Substitutions in a nanobody against a Burkholderiaceae acyl carrier protein

The target is an acyl carrier protein from Burkholderiaceae, possibly one domain of it: MAITTEDVVDVFRRVFRQEIDISLDIPILDSGLKLESLRMMRALIEIQDLLGYELELENAFELFSLSINEFVEKLNTNNPVKTA

The starting nanobody, numbered sequentially rather than by an antibody scheme: QVQLVETGGGLVQTGGSLRLSCKASGRTSSLNIMGWFRQAPGKERDFVAKIHLEFDVITYADSVKGRFTISRDNASNMVYLLMNNLKPEDTAVYYCAATTAVLRLFRSEDEVDYWGQGTQVTVSS

Computed backbone of the complex, before any changes:
Amino acid sequence: MAITTEDVVDVFRRVFRQEIDISLDIPILDSGLKLESLRMMRALIEIQDLLGYELELENAFELFSLSINEFVEKLNTNNPVKTA
Amino acid sequence: QVQLVETGGGLVQTGGSLRLSCKASGRTSSLNIMGWFRQAPGKERDFVAKIHLEFDVITYADSVKGRFTISRDNASNMVYLLMNNLKPEDTAVYYCAATTAVLRLFRSEDEVDYWGQGTQVTVSS
């Protein structure tokens, strides 16, 4: 299933409990979100459930070095159902 | 090895409530996701709800959202399913399920490592 930038922003605001305007074009690490590992994992689990495929744990935190636009594009492109 | 034992099934009227319990025993520290599936007569075993134990992320099947609540008790290795506003369509054998995987969708039976024996829930009209 494809996700949108709005899906990701909604998850981030709820999981990180922050009501900030999140830029779509800068790295998530630079966004002003208070990125702690527990909440990062909660966000990734919720996003995995929206995507409908299993994310790789070993690279999970590297996704936060991307912008939200890049994050959405990468995860939608990596969807294994599309490559079948 | 992990054992899962369900209790709390039974017969209930439409609109009623039941609470299922699942006790996990054995090497339970390796479990990352626990939840519930159900199998209605003549149907496949379908996802109901899950909880990611370390991260407390909860997911429900659309058919039960708003009526069922999954919860857990860390001290007793118990997971619960509170089922409110029950309907005849909820009639099934309910299975406790678990996996050691950290990231797993846990939406089909091939994604489950451990099953309980099941408990019957019958909702009469």
């Amino acid at each position: 299933m494809a996700i949108t930038t709005e899906d990701v922003v909604d998850v981030f605001r709820r999981v990180f409990r922050q009501e900030i305007d999140i830029s779509l074009d800068i790295p998530i690490l630079d966004s002003g979100l208070k990125l702690e590992s527990l909440r990062m994992m909660r966000a990734l689990i919720e996003i995995q459930d929206l995507l409908g495929y299993e994310l790789e744990l070993e690279n999970a935190f590297e996704l936060f070095s991307l912008s939200i636009n890049e994050f959405v594009e990468k995860l939608n492109t990596n969807n294994p159902v599309k490559t079948a | 090895q992990v054992q899962l034992v369900e209790t709390g099934g039974g017969l209930v009227q439409t609109g009623g409530s039941l609470r299922l319990s699942c006790k996990a025993s054995g090497r339970t520290s390796s479990l990352n996701i626990m939840g519930w599936f159900r199998q209605a007569p003549g149907k496949e075993r379908d996802f109901v709800a899950k909880i990611h134990l370390e991260f407390d992320v909860i997911t429900y099947a659309d058919s039960v959202k708003g009526r069922f609540t999954i919860s857990r008790d860390n001290a007793s290795n118990m997971v619960y399913l509170l089922m409110n506003n029950l309907k005849p369509e909820d009639t099934a054998v309910y299975y406790c399920a678990a996996t050691t995987a950290v990231l797993r969708l846990f939406r089909s039976e091939d994604e489950v490592d451990y099953w309980g024996q099941g408990t019957q829930v019958t909702v009469s009209s």

All structures and binding outcomes here came from computation, not measurement.

Relative to the starting nanobody, which served as the first reference, R107Q was predicted to bind worse. Both arginine and glutamine at this CDR3 position only grazed target D49, but the mutant also lost the salt bridge between binder R104 and target E54. Removing a positive charge near an acidic surface may have contributed. The substitution was dropped.

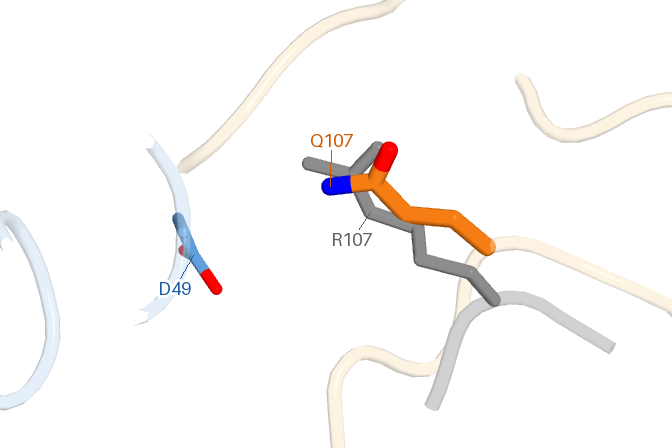
R107Q beside target D49, with the old side chain in gray, the new one in orange and target residues in blue. In every panel, a dashed line is a polar contact in that particular model; some don't hold up in repeat predictions, and the text doesn't count them.

Against the target, the L105F mutant performed far worse than the reference in the prediction. The CDR3 leucine had rested on target Q48, G52 and Y53, where a helix gives way to a loop. With phenylalanine, the nanobody could not be placed reliably, perhaps because a rigid ring fitted this spot poorly.

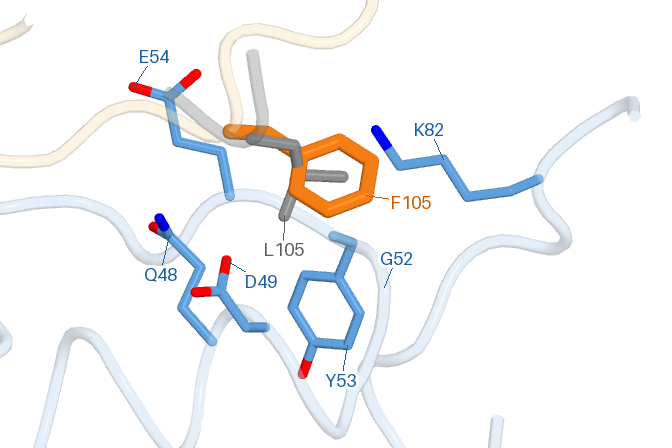
L105F with target Q48, G52 and Y53.

Benchmarked against the reference, the CDR2 mutant E54K/V57D ranked far lower for predicted binding and had no dependable binding mode. Binder E54 had hardly touched target L38, whereas V57 had packed against target R42 and I45. A carboxylate against isoleucine could be costly, but the charge reversal at binder position 54 could also have been responsible.

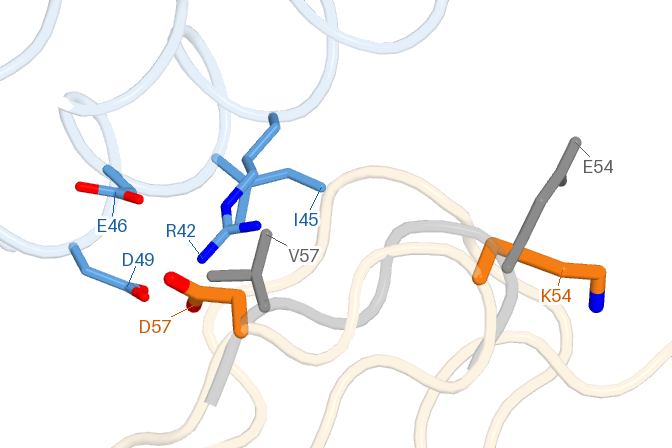
E54K/V57D with target R42, I45, E46 and D49.

Compared with the reference, L103D was expected to bind far worse. This CDR3 leucine had lain against target Q48, L55 and L57, and the mutant gave no credible complex. Aspartate probably failed to replace the nonpolar packing, while bringing negative charge to an already acidic region.

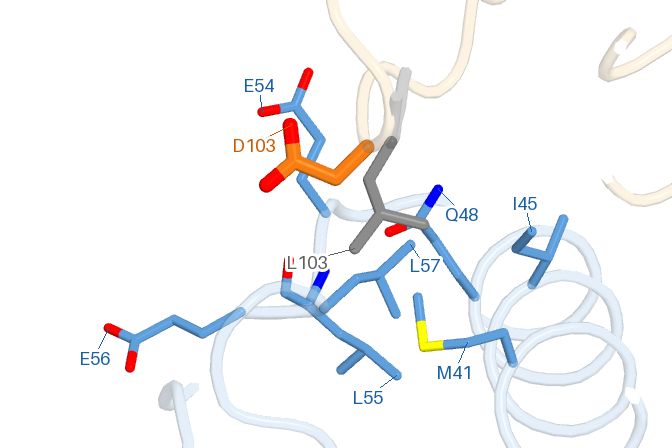
L103D with target Q48, L55 and L57.

The L103V mutant's modelled performance was far below that of the reference. Valine kept the position hydrophobic, yet its placement on the target was also uncertain. Together with the aspartate result, this suggested that covering target Q48, L55 and L57 took leucine's reach and shape as well as its nonpolar character.

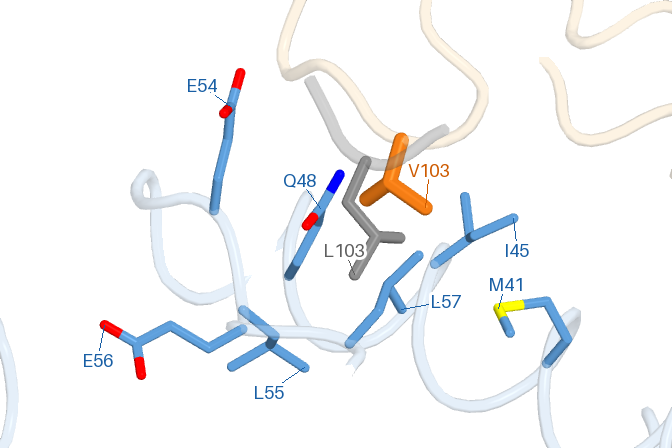
L103V with target Q48, L55 and L57.

Set against the reference, H52Y/T59S ranked higher for predicted binding. In CDR2, tyrosine packed on target I45 as histidine had, and serine kept threonine's hydrogen bond to target D49. Binder R107 gained a salt bridge to D49, while binder L103 lost its packing on target Q48 and L55, and binder R104 lost its bridge to target E54. The larger ring may have covered I45 better, but neither substitution was tested alone. Both were carried into the new reference.

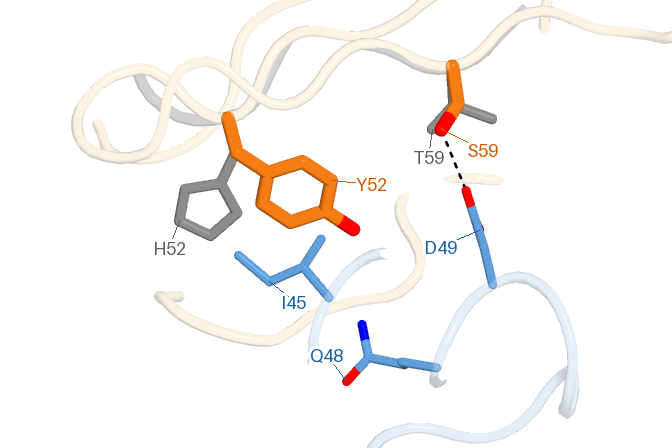
H52Y/T59S with target I45, Q48 and D49.

Relative to this reference, F55I/D56E was predicted to bind far worse. In CDR2, F55 had covered target L38, M41 and I45 and made a backbone hydrogen bond to target R42, which binder D56 only brushed. The mutant had no trustworthy pose. Losing the broad aromatic face seemed the likelier cause, although the pair could not be separated.

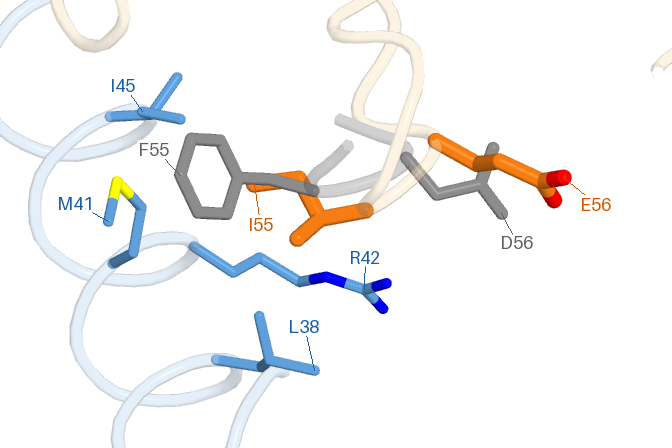
F55I/D56E with target L38, M41, R42 and I45.

Against the target, R104N/L105Y did far worse than the reference in the computation. Binder R104 had been in only marginal contact with target Q48 and E54, while L105 sat on target Q48, G52 and Y53. No convincing complex emerged. The ring at 105 echoed the earlier phenylalanine, though the loss of arginine may also have mattered.

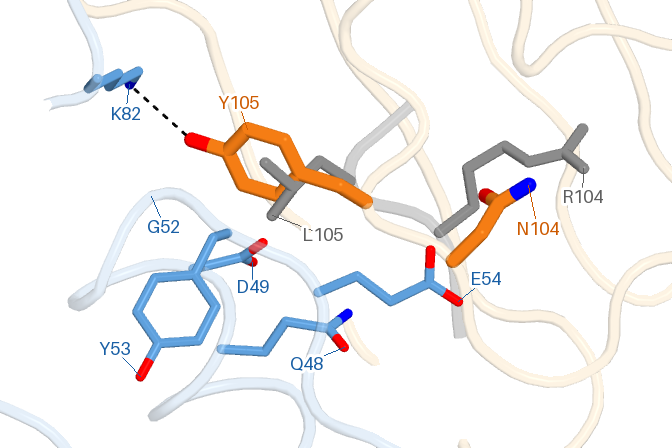
R104N/L105Y with target Q48, G52, Y53 and E54.

Benchmarked against the reference, F55Y ranked higher for computed binding. Tyrosine preserved the packing on target L38, M41 and I45 and the backbone hydrogen bond to target R42, and binder L103 regained contact with target L55. The ring apparently suited this hydrophobic stretch of helix, but no new contact explained what the hydroxyl added. This mutant became the reference.

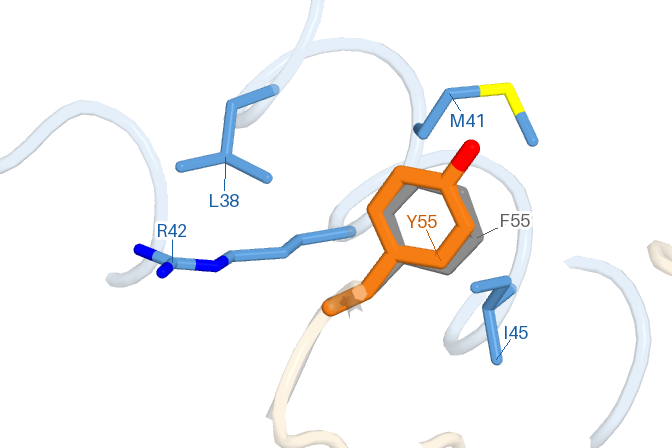
F55Y with target L38, M41, R42 and I45.

Compared with that reference, A101P/R104G was expected to bind far worse. Binder A101 had made no consistent target contact, and R104 by then formed a backbone hydrogen bond to target Q48. The mutant could not be positioned with confidence. Proline restricts a backbone and glycine loosens it, so either might have disturbed the shape of CDR3.

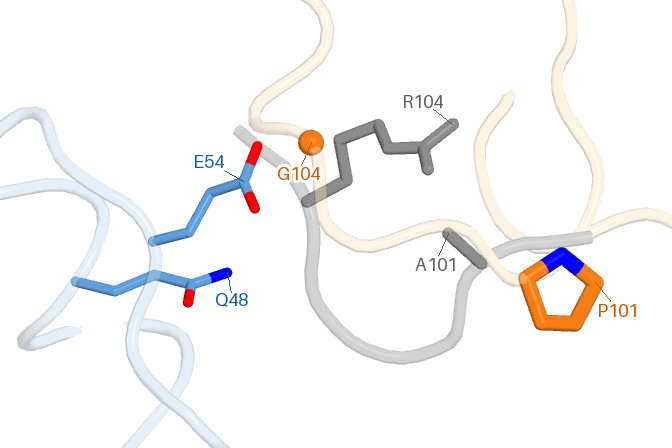
A101P/R104G with target Q48 and E54.

In the model, the L105H mutant performed far worse than the reference. Leucine's packing on target Q48, G52 and Y53 gave way to an uncertain pose. Histidine is more polar than phenylalanine but also flat and rigid, so the shared result pointed toward a problem of shape.

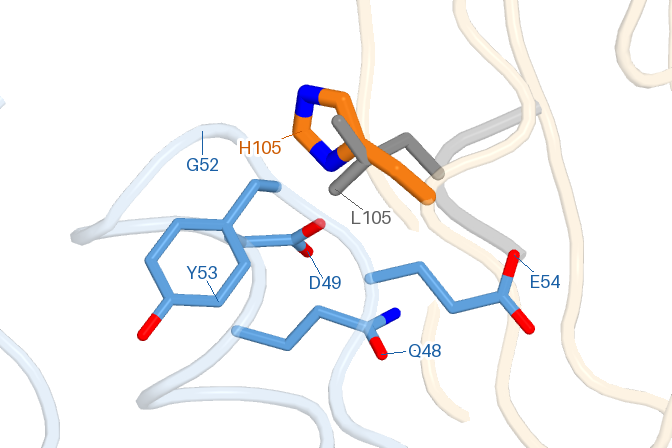
L105H with target Q48, G52 and Y53.

Next to the reference, R107G ranked far lower for predicted binding. Arginine had formed a salt bridge with target D49, whereas glycine made no lasting contact with the target. Since glutamine had also scored worse here, even before that bridge appeared, a long, positively charged side chain seemed to suit the position.

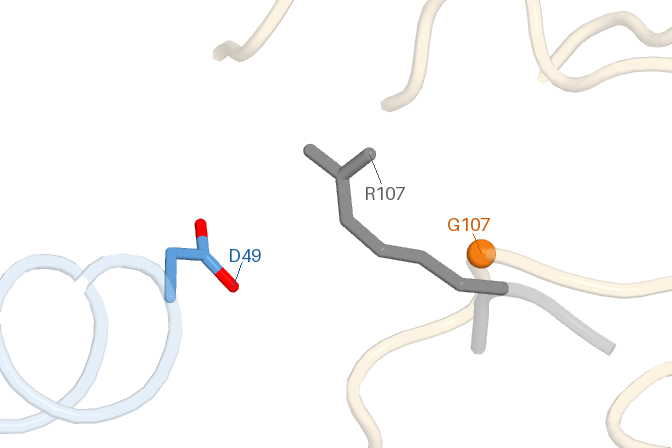
R107G with target D49.

Relative to the reference, S59F was predicted to bind better. Serine's hydrogen bond to target D49 was replaced by phenylalanine packing across target I45, E46 and D49, and binder L103 recovered its contact with target Q48. Covering more of the helix, including the carbon portions of its acidic side chains, probably outweighed the lost bond, especially with binder K50 and R107 available to pair with D49. F59 was carried into the new reference.

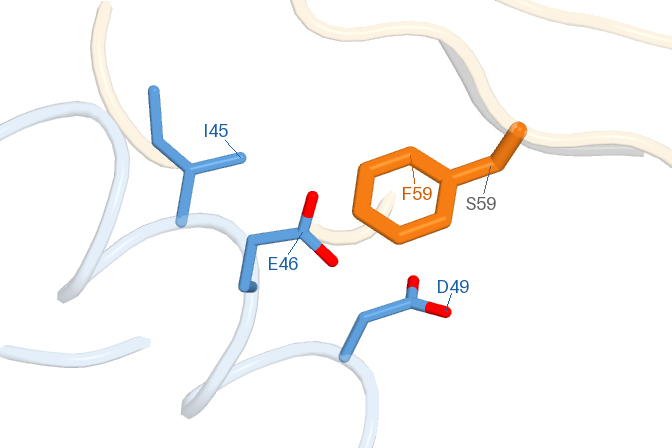
S59F with target I45, E46 and D49.

Against the target, the F59Y/L105P mutant was computed to perform far worse than the reference. Binder F59 had lain on target I45, E46 and D49, and L105 on target Q48, G52 and Y53, but the mutant had no reliable pose. Proline may have distorted CDR3, so this said little about tyrosine at 59 alone.

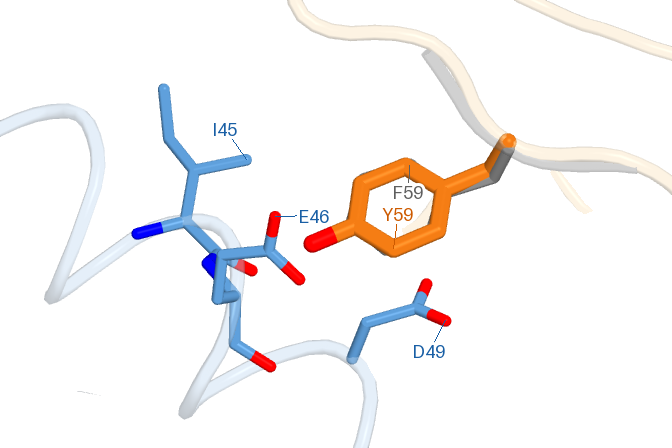
F59Y from the F59Y/L105P mutant, laid onto the reference's pose, with target I45, E46 and D49.

Benchmarked against the current reference, L105F ranked far lower for predicted binding. In this background the ring could be placed: it kept contact with target G52 but traded Q48 and Y53 for D49 and E54. Binder E111 also came close to the like-charged target E54. The ring appeared to miss leucine's seat, and repulsion may have added to the cost.

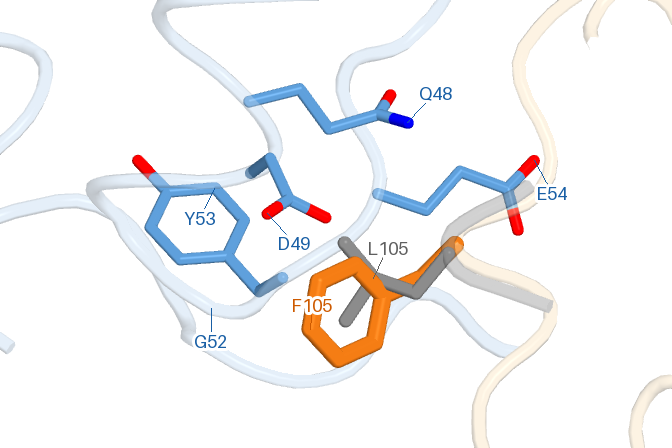
L105F with target Q48, D49, G52, Y53 and E54.

Compared with the reference, L105V was expected to bind about the same. Valine retained the packing on target Q48, G52 and Y53, and binder R104 regained its salt bridge to target E54 with no net benefit. Unlike position 103, this site apparently accepted a shorter aliphatic side chain. The reference kept its leucine.

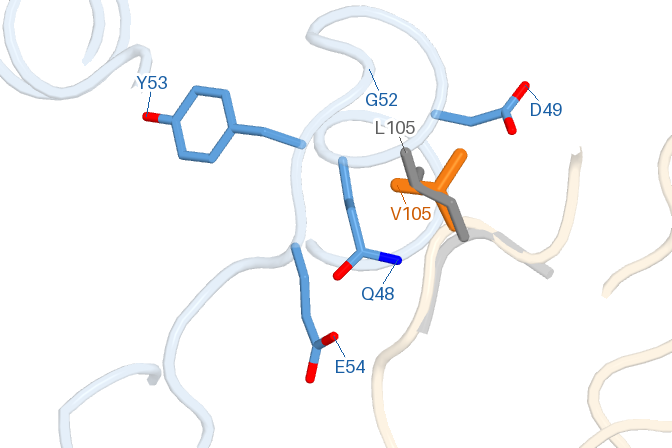
L105V with target Q48, G52, Y53 and E54.

The best design overall was H52Y/F55Y/T59F, with position 59 having passed through serine. It had a confidently modelled interface and was predicted to bind far better than the start.

Its sequence: QVQLVETGGGLVQTGGSLRLSCKASGRTSSLNIMGWFRQAPGKERDFVAKIYLEYDVIFYADSVKGRFTISRDNASNMVYLLMNNLKPEDTAVYYCAATTAVLRLFRSEDEVDYWGQGTQVTVSS

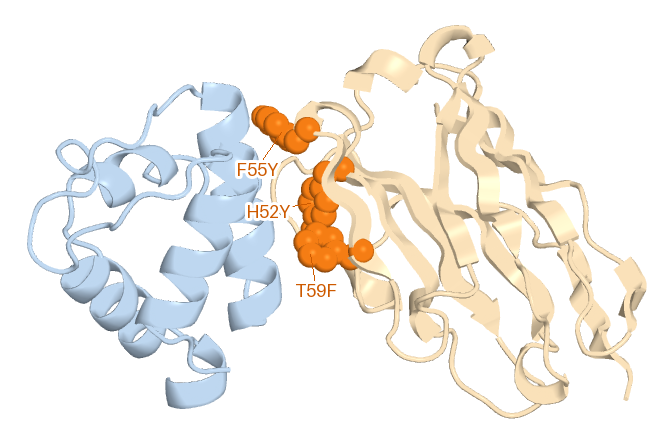
The final complex, with the target in pale blue, the nanobody in pale orange and the side chains that differ from the start as orange spheres.

For this target, the predictions favored aromatic CDR2 side chains along the helix: Y55 over target L38, M41 and I45, F59 over I45, E46 and D49, and Y52 on I45, though Y52 was never tested alone. Binder V57 added nonpolar packing on target R42 and I45. In CDR3, they favored aliphatic residues, with leucine at 103 against target M41, Q48, L55 and L57, and leucine or valine at 105 against target Q48, G52 and Y53. Binder V102, never varied, also packed on target L57.

Around that packing, target D49 took positive partners in binder R107 and the unvaried K50. Binder R104 hydrogen-bonded through its backbone to target Q48, while its salt bridge to target E54 seemed dispensable. The predictions argued against shortening or charging L103, putting rings at 105 and removing the charge at 107. Less certainly, because they came only in pairs, they also disfavored aspartate at 57, losing the ring at 55, and proline or glycine in the CDR3 stretch from 101 to 105.